Mutating a minibinder against ribonuclease P protein

The target is the ribonuclease P protein component of an Elusimicrobiota bacterium.

Target sequence: MPRPHEDHRRPQRPQAPSFQRQAHVDQQAGLTKTSGFGADARLKDRKDFRLVFETGRKAIGRWLILWCREGPAGAQPRLGLSVSAKVGGAVRRNRLKRLLREAFRLHRSDLASGLEMVSYPRPGVPWITLREAESDLLDLLRQAGRLKA

Starting binder: MSELEIIAEKFKDEFGDDWKKYAKKMEKIWEKHGLKNISELLEVLPEELKDIDEDIFIKIMILVYDIKDELKKQQ

Modelled complex:
Amino acid sequence: MPRPHEDHRRPQRPQAPSFQRQAHVDQQAGLTKTSGFGADARLKDRKDFRLVFETGRKAIGRWLILWCREGPAGAQPRLGLSVSAKVGGAVRRNRLKRLLREAFRLHRSDLASGLEMVSYPRPGVPWITLREAESDLLDLLRQAGRLKA
Amino acid sequence: MSELEIIAEKFKDEFGDDWKKYAKKMEKIWEKHGLKNISELLEVLPEELKDIDEDIFIKIMILVYDIKDELKKQQ
């Protein structure tokens, strides 16, 4: 009495997981893409910048100044940034902007709901690596009470 | 020193060779609206500067708000 074999995946510690792990890496790349610094992550409305400066709290660190305010309830956090000419030339300033955008992107899900902020590195800022910018940014956000518990 | 002159001095440090261009823009906005003080200037800057580069706009806002805060501390 023949019985149809149910199709079982190859048995060893489902090495299909090895193939699935490559798929996970691809999904992580896609996840990184969705966490990028796009139009929905930028503080772009000129009136919103005014509100951040007018009503927001200013946090001053050794190398970074932040203005932070609570925006619309349930909105995702948004970042505005600028780097003073006193910091350095255009290449240096653009690198600092990139470091701050990346630090924001990596931690966006950890930020208070509706956060609107402007980030402004101070003259003499020594950052070379993402880790350095990230550390100073998180320290100030923690001081301002803008990290999720 | 007038509030426009204070703004111009702050602009020299940030904008270098371009400082006169942006200081003149503040003067024209001031005259256009008949402004009396920096608080009124800040109210109109978002619309008046809507077409300027965003980085320049943010720098102007930071500088002018710093002046406003400094003047408030003197009261």

All structures and binding effects described here are computed, and none has been measured.

What does E47D/I67V do to the starting binder, the initial template?

Prediction: The mutant binds more tightly and becomes the template. In helix 3, the shorter D47 forms a salt bridge with target K47, where glutamate had no lasting partner. Position 67 in helix 4 makes no stable target contact either way, and binder D66 loses its bridge to target K58. The new charge pair may explain the gain, though neither mutation is tested alone.

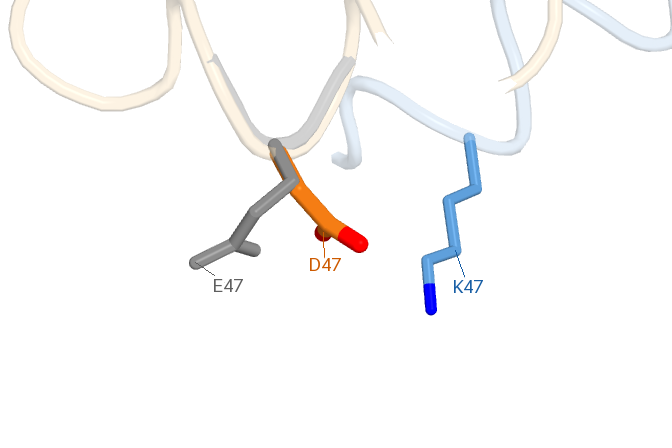
E47D is shown with target K47, with the old side chain gray, the new one orange and target residues blue. These views use one predicted model apiece and draw its polar contacts as dashes; the text follows the consensus of the predictions, so the two can differ.

How does L42V/K59H/M61Q compare with this template?

Prediction: It binds far more weakly. V42 in helix 3 keeps the backbone hydrogen bond to target R50. In helix 4, H59 trades a hydrogen bond to the target V83 backbone for contacts with target S84 and Y120, while Q61 touches target F53 but loses R50. Polar glutamine may cover this surface less well than methionine.

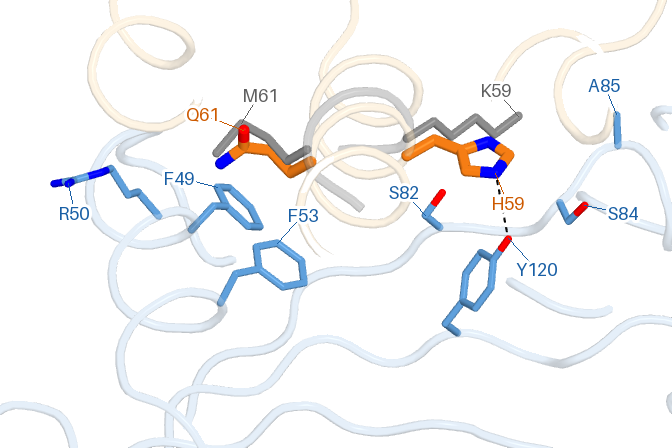
K59H and M61Q are shown among target F49, R50, F53, S82, S84, A85 and Y120.

What follows from P46Q/D47W/K68H?

Prediction: The modelled interaction gets much weaker. P46 in helix 3 rests against target R46, K47 and R50, but glutamine misses K47. W47 gives up the salt bridge to that same lysine, and H68 in helix 4 loses one to target E54. Letting go of target K47 is a plausible cause.

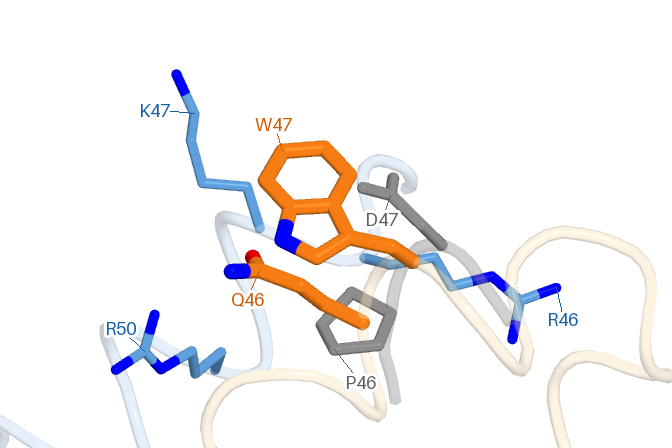
P46Q and D47W appear beside target R46, K47 and R50.

What happens with D55L/F57E/I58Y, all in helix 4?

Prediction: This mutant scores far below the template, and its placement on the target is uncertain. In the template, D55 bonds to target S82 and K97, F57 lies against target R46 and F49, and I58 meets target F49 and S82. Removing a charge partner, putting an acid in a nonpolar site and adding bulk could each do harm.

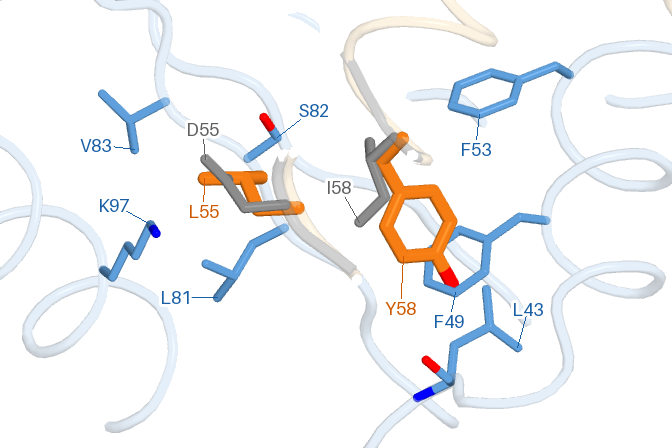
I58Y and D55L are overlaid on the template's pose near target L43, F49, F53, L81, S82, V83 and K97.

How does P46V/E54D/Y65T fare?

Prediction: Binding weakens. V46 loses target K47. In helix 4, D54 exchanges contact with target F49 for a salt bridge to target R46. Y65 lay against target F53 and E54, hydrogen bonding to the latter, whereas the small T65 only grazes target F53 and W67. The new bridge apparently cannot offset the lost packing.

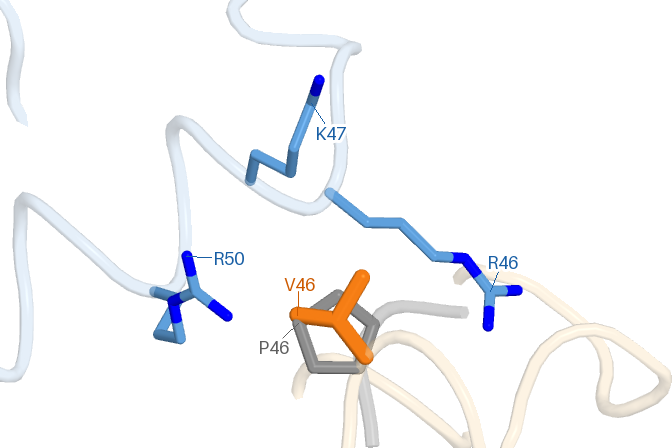
P46V is drawn with target R46, K47 and R50.

What is the effect of D13P/E14S in helix 1?

Prediction: A weaker binder is expected. D13 rested against target K86, and E14 hydrogen bonded to target S84 and the A85 backbone. Their replacements only brush K86 and A85. Serine probably lacks glutamate's reach, and proline may also disturb the helix.

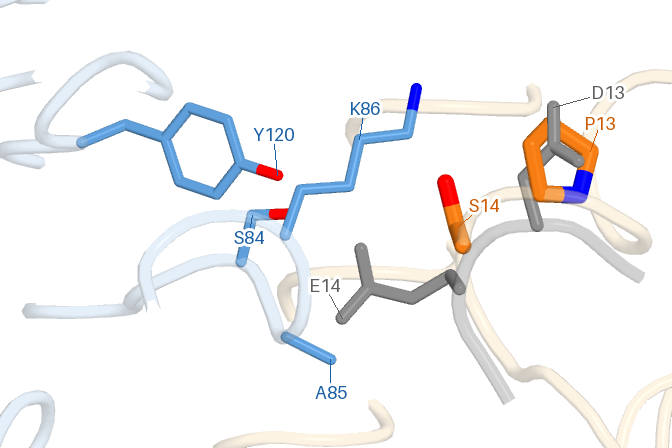
E14S and D13P are shown near target S84, A85, K86 and Y120.

Where does I52L/F57W stand?

Prediction: It scores far below the template. L52, in the loop before helix 4, keeps the backbone hydrogen bond to target R46, and W57 still meets target R46 and F49. Binder P46 loses target K47, however, and binder M61 loses target R50. The larger ring may displace its neighbors, but the contacts hardly explain so large a drop.

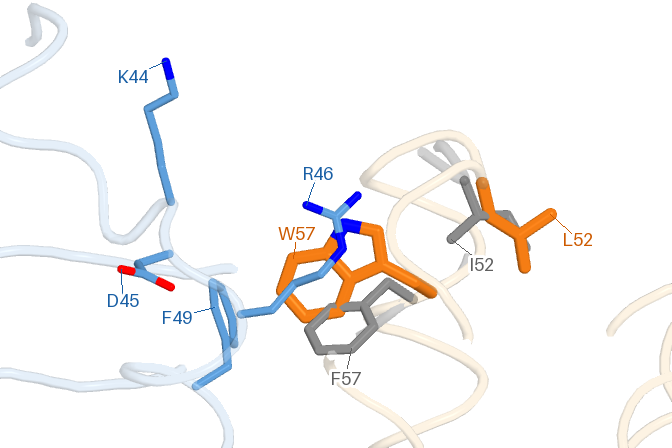
F57W and I52L appear with target K44, D45, R46 and F49.

What does L42I/Y65F/K68H do?

Prediction: Binding is about unchanged, and the template stays. I42 leans on target R50, whose backbone hydrogen bond partner is now binder E43. F65 keeps the ring against target F53 and E54. Both the tyrosine's hydrogen bond and the K68 salt bridge to target E54 disappear, suggesting that they matter less than the ring.

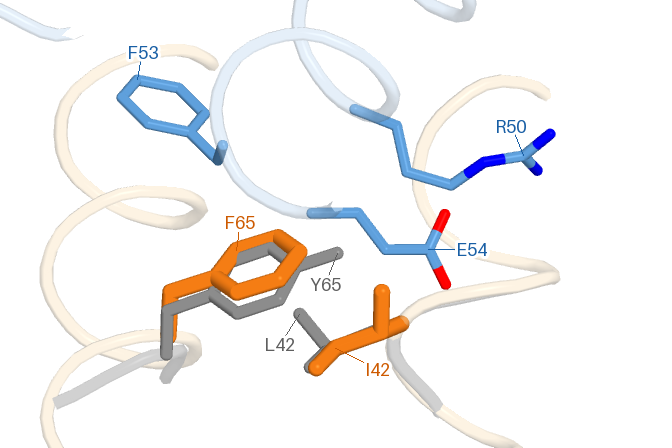
Y65F and L42I are drawn beside target R50, F53 and E54.

How does the binder respond to E14W/P46W/I52Y?

Prediction: The modelled interaction becomes far weaker, and the mutant cannot be placed reliably. Large aromatics replace the glutamate that bonds to target S84 and A85, the proline against the target's basic helix, and the loop residue at target R46. Crowding is plausible, but no single mutation can be blamed.

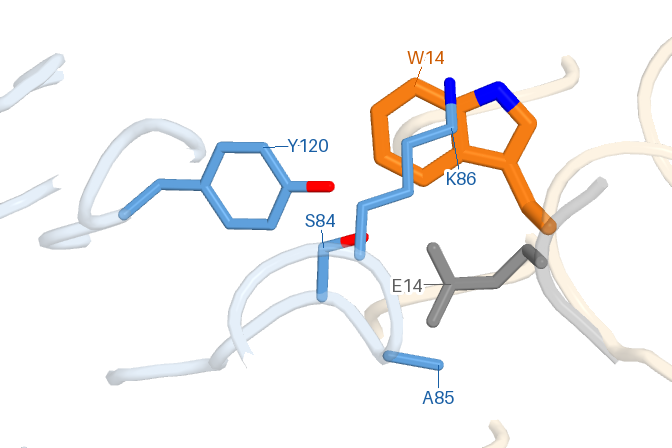
E14W is overlaid on the template's pose near target S84, A85, K86 and Y120.

What comes of E14D/E54W/D66E?

Prediction: These mutations greatly weaken binding. D14 loses target S84, instead pairing with target K86 and bonding backbone to backbone with A85. W54 spreads from target F49 onto L43, K44 and R46, while E66 in helix 4 has only glancing contacts. The added contacts may not repay the loss of S84 and of an acid facing a basic surface.

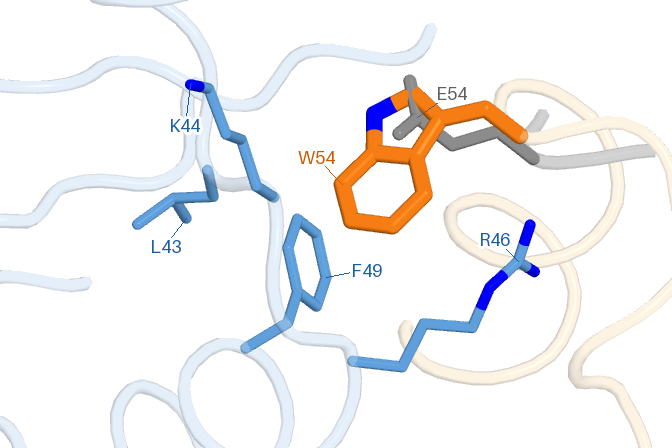
E54W is shown with target L43, K44, R46 and F49.

How does E14K/Y65L compare?

Prediction: It is expected to be a much weaker binder. K14 loses the hydrogen bonds to target S84 and A85 and brings a positive charge close to target K86. L65 keeps target F53 but loses E54. Charge repulsion and the missing ring could both contribute.

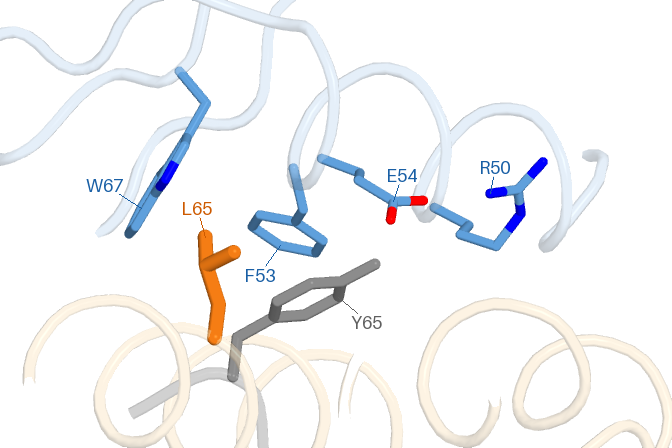
Y65L appears among target R50, F53, E54 and W67.

What happens with L49W/K59Q?

Prediction: The mutant binds more weakly. L49 in helix 3 made a backbone hydrogen bond to target R46, which W49 only skims. Q59 removes a positive charge near target R93 and hydrogen bonds to target S82 in place of V83. Any relief from repulsion seems insufficient, perhaps because tryptophan shifts the backbone at R46.

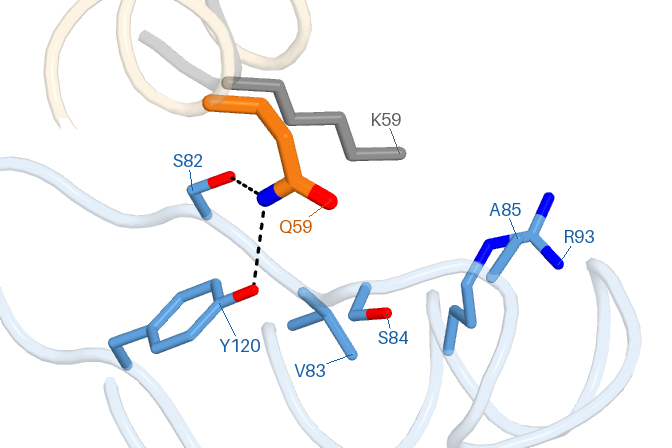
K59Q is drawn with target S82, V83, S84, A85, R93 and Y120.

What is the result of E14K/F57L/K68M?

Prediction: It scores far below the template, with no dependable binding arrangement. The mutations remove the glutamate at target S84, the ring against target R46 and F49, and the lysine paired with target E54. That last pairing looked dispensable in L42I/Y65F/K68H, so the other mutations are likelier causes.

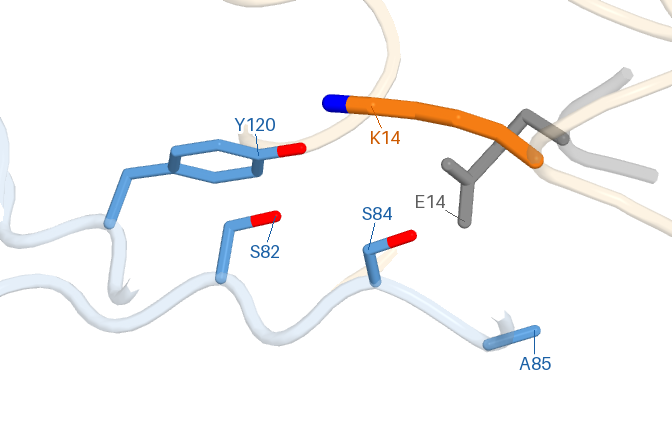
E14K is shown near target S82, S84, A85 and Y120.

How does I38V/L42A/I58V fare?

Prediction: Binding strengthens, and this mutant becomes the template. Position 38 in helix 3 has no lasting target contact before or after. A42 gives up the backbone hydrogen bond to target R50, V58 keeps target F49 but leaves S82, and binder Y65 now also rests on R50. Smaller side chains may let the helices settle better, though the contacts do not show which mutation helps.

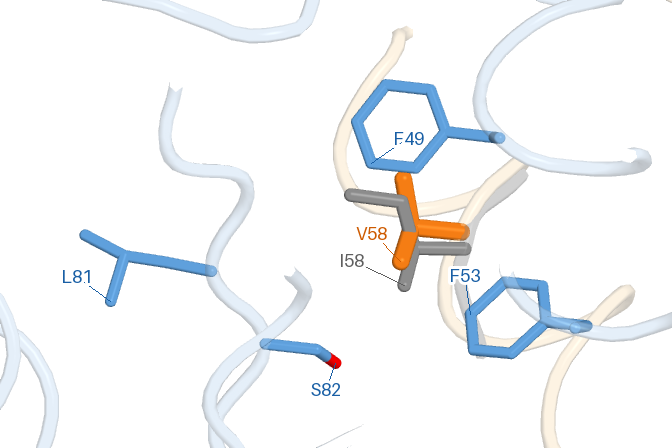
I58V appears with target F49, F53, L81 and S82.

What does E14K/D69I do to the new template?

Prediction: The modelled interaction gets weaker. K14 again forfeits the bonds to target S84 and A85, and binder D13 loses its hold on target K86. In helix 4, I69 drops the aspartate's slight contact with target K58. Since that contact was marginal, position 14 is the likelier cause.

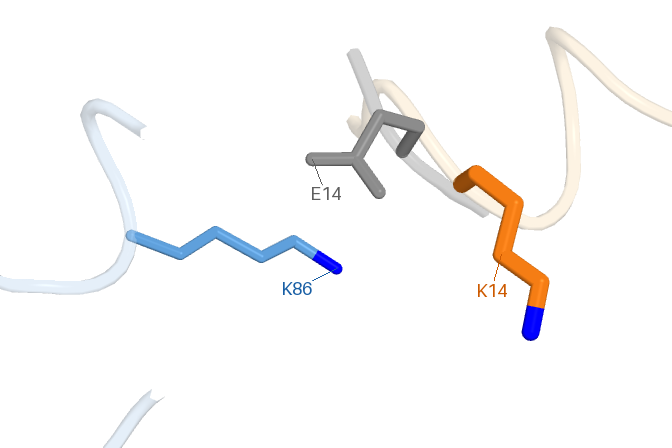
E14K is shown beside target K86, with the old binder overlaid on the new pose.

How does A42L/K59I compare?

Prediction: It binds more weakly. L42 restores the backbone hydrogen bond to target R50, but binder Y65 loses its contact there. I59 removes the charge near target R93 and only lightly touches target S82, V83, S84 and Y120. Isoleucine may suit this partly polar site poorly, or leucine may undo part of the earlier gain.

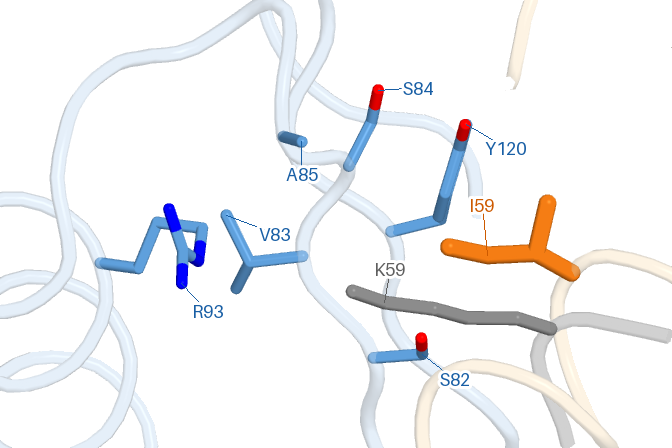
K59I is drawn among target S82, V83, S84, A85, R93 and Y120.

What follows from E14L/P46Y/D53Q?

Prediction: A much weaker binder is expected. L14 meets target Y120 and bonds to A85 through its backbone, but loses S84. Y46 hydrogen bonds to target R50 yet leaves K47, and the salt bridge from binder D47 also goes. Loop position 53 just grazes target R46 either way. Losing target S84 and K47 probably outweighs the new contacts.

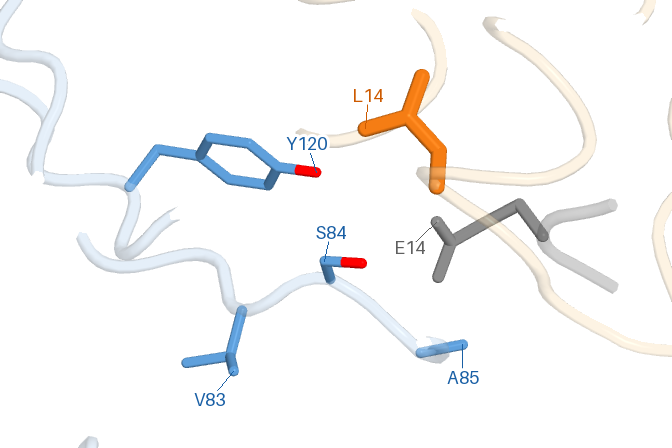
E14L appears with target V83, S84, A85 and Y120.

The best design overall carries I38V/L42A/E47D/I58V/I67V. It is predicted to bind far more tightly than the starting binder, with a confidently modelled interface.

Final binder: MSELEIIAEKFKDEFGDDWKKYAKKMEKIWEKHGLKNVSELAEVLPDELKDIDEDIFVKIMILVYDVKDELKKQQ

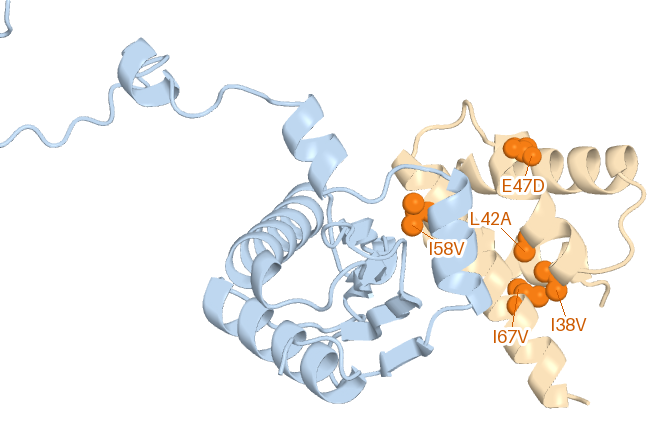
The whole final complex shows the target in pale blue, the binder in pale orange and the mutated side chains as orange spheres.

The predictions favor a binder with a nonpolar center and acidic edges, although most mutations came in groups and individual roles are inferred. In the center, binder F57, V58, M61 and I62 cover target F49, F53, W67 and Y120. Position 65 appears to need an aromatic ring, either tyrosine or phenylalanine, and the small side chains at 38, 42 and 58 are favored as a set.

At the edges, the predictions favor binder E14 for target S84 and A85, D13 beside target K86, and P46 with D47 at target K47. Binder E54 and D55 pair with target R42 and K97, while the backbone at binder positions 49 and 52 holds target R46. Binder K59 is worth keeping despite nearby target R93, since no mutant replacing it improved, whereas the K68 salt bridge seems optional.

The predictions argue against replacing E14 or P46, removing the ring at 57 or 65, and introducing bulky aromatics, as every mutant containing such a change scores below its template.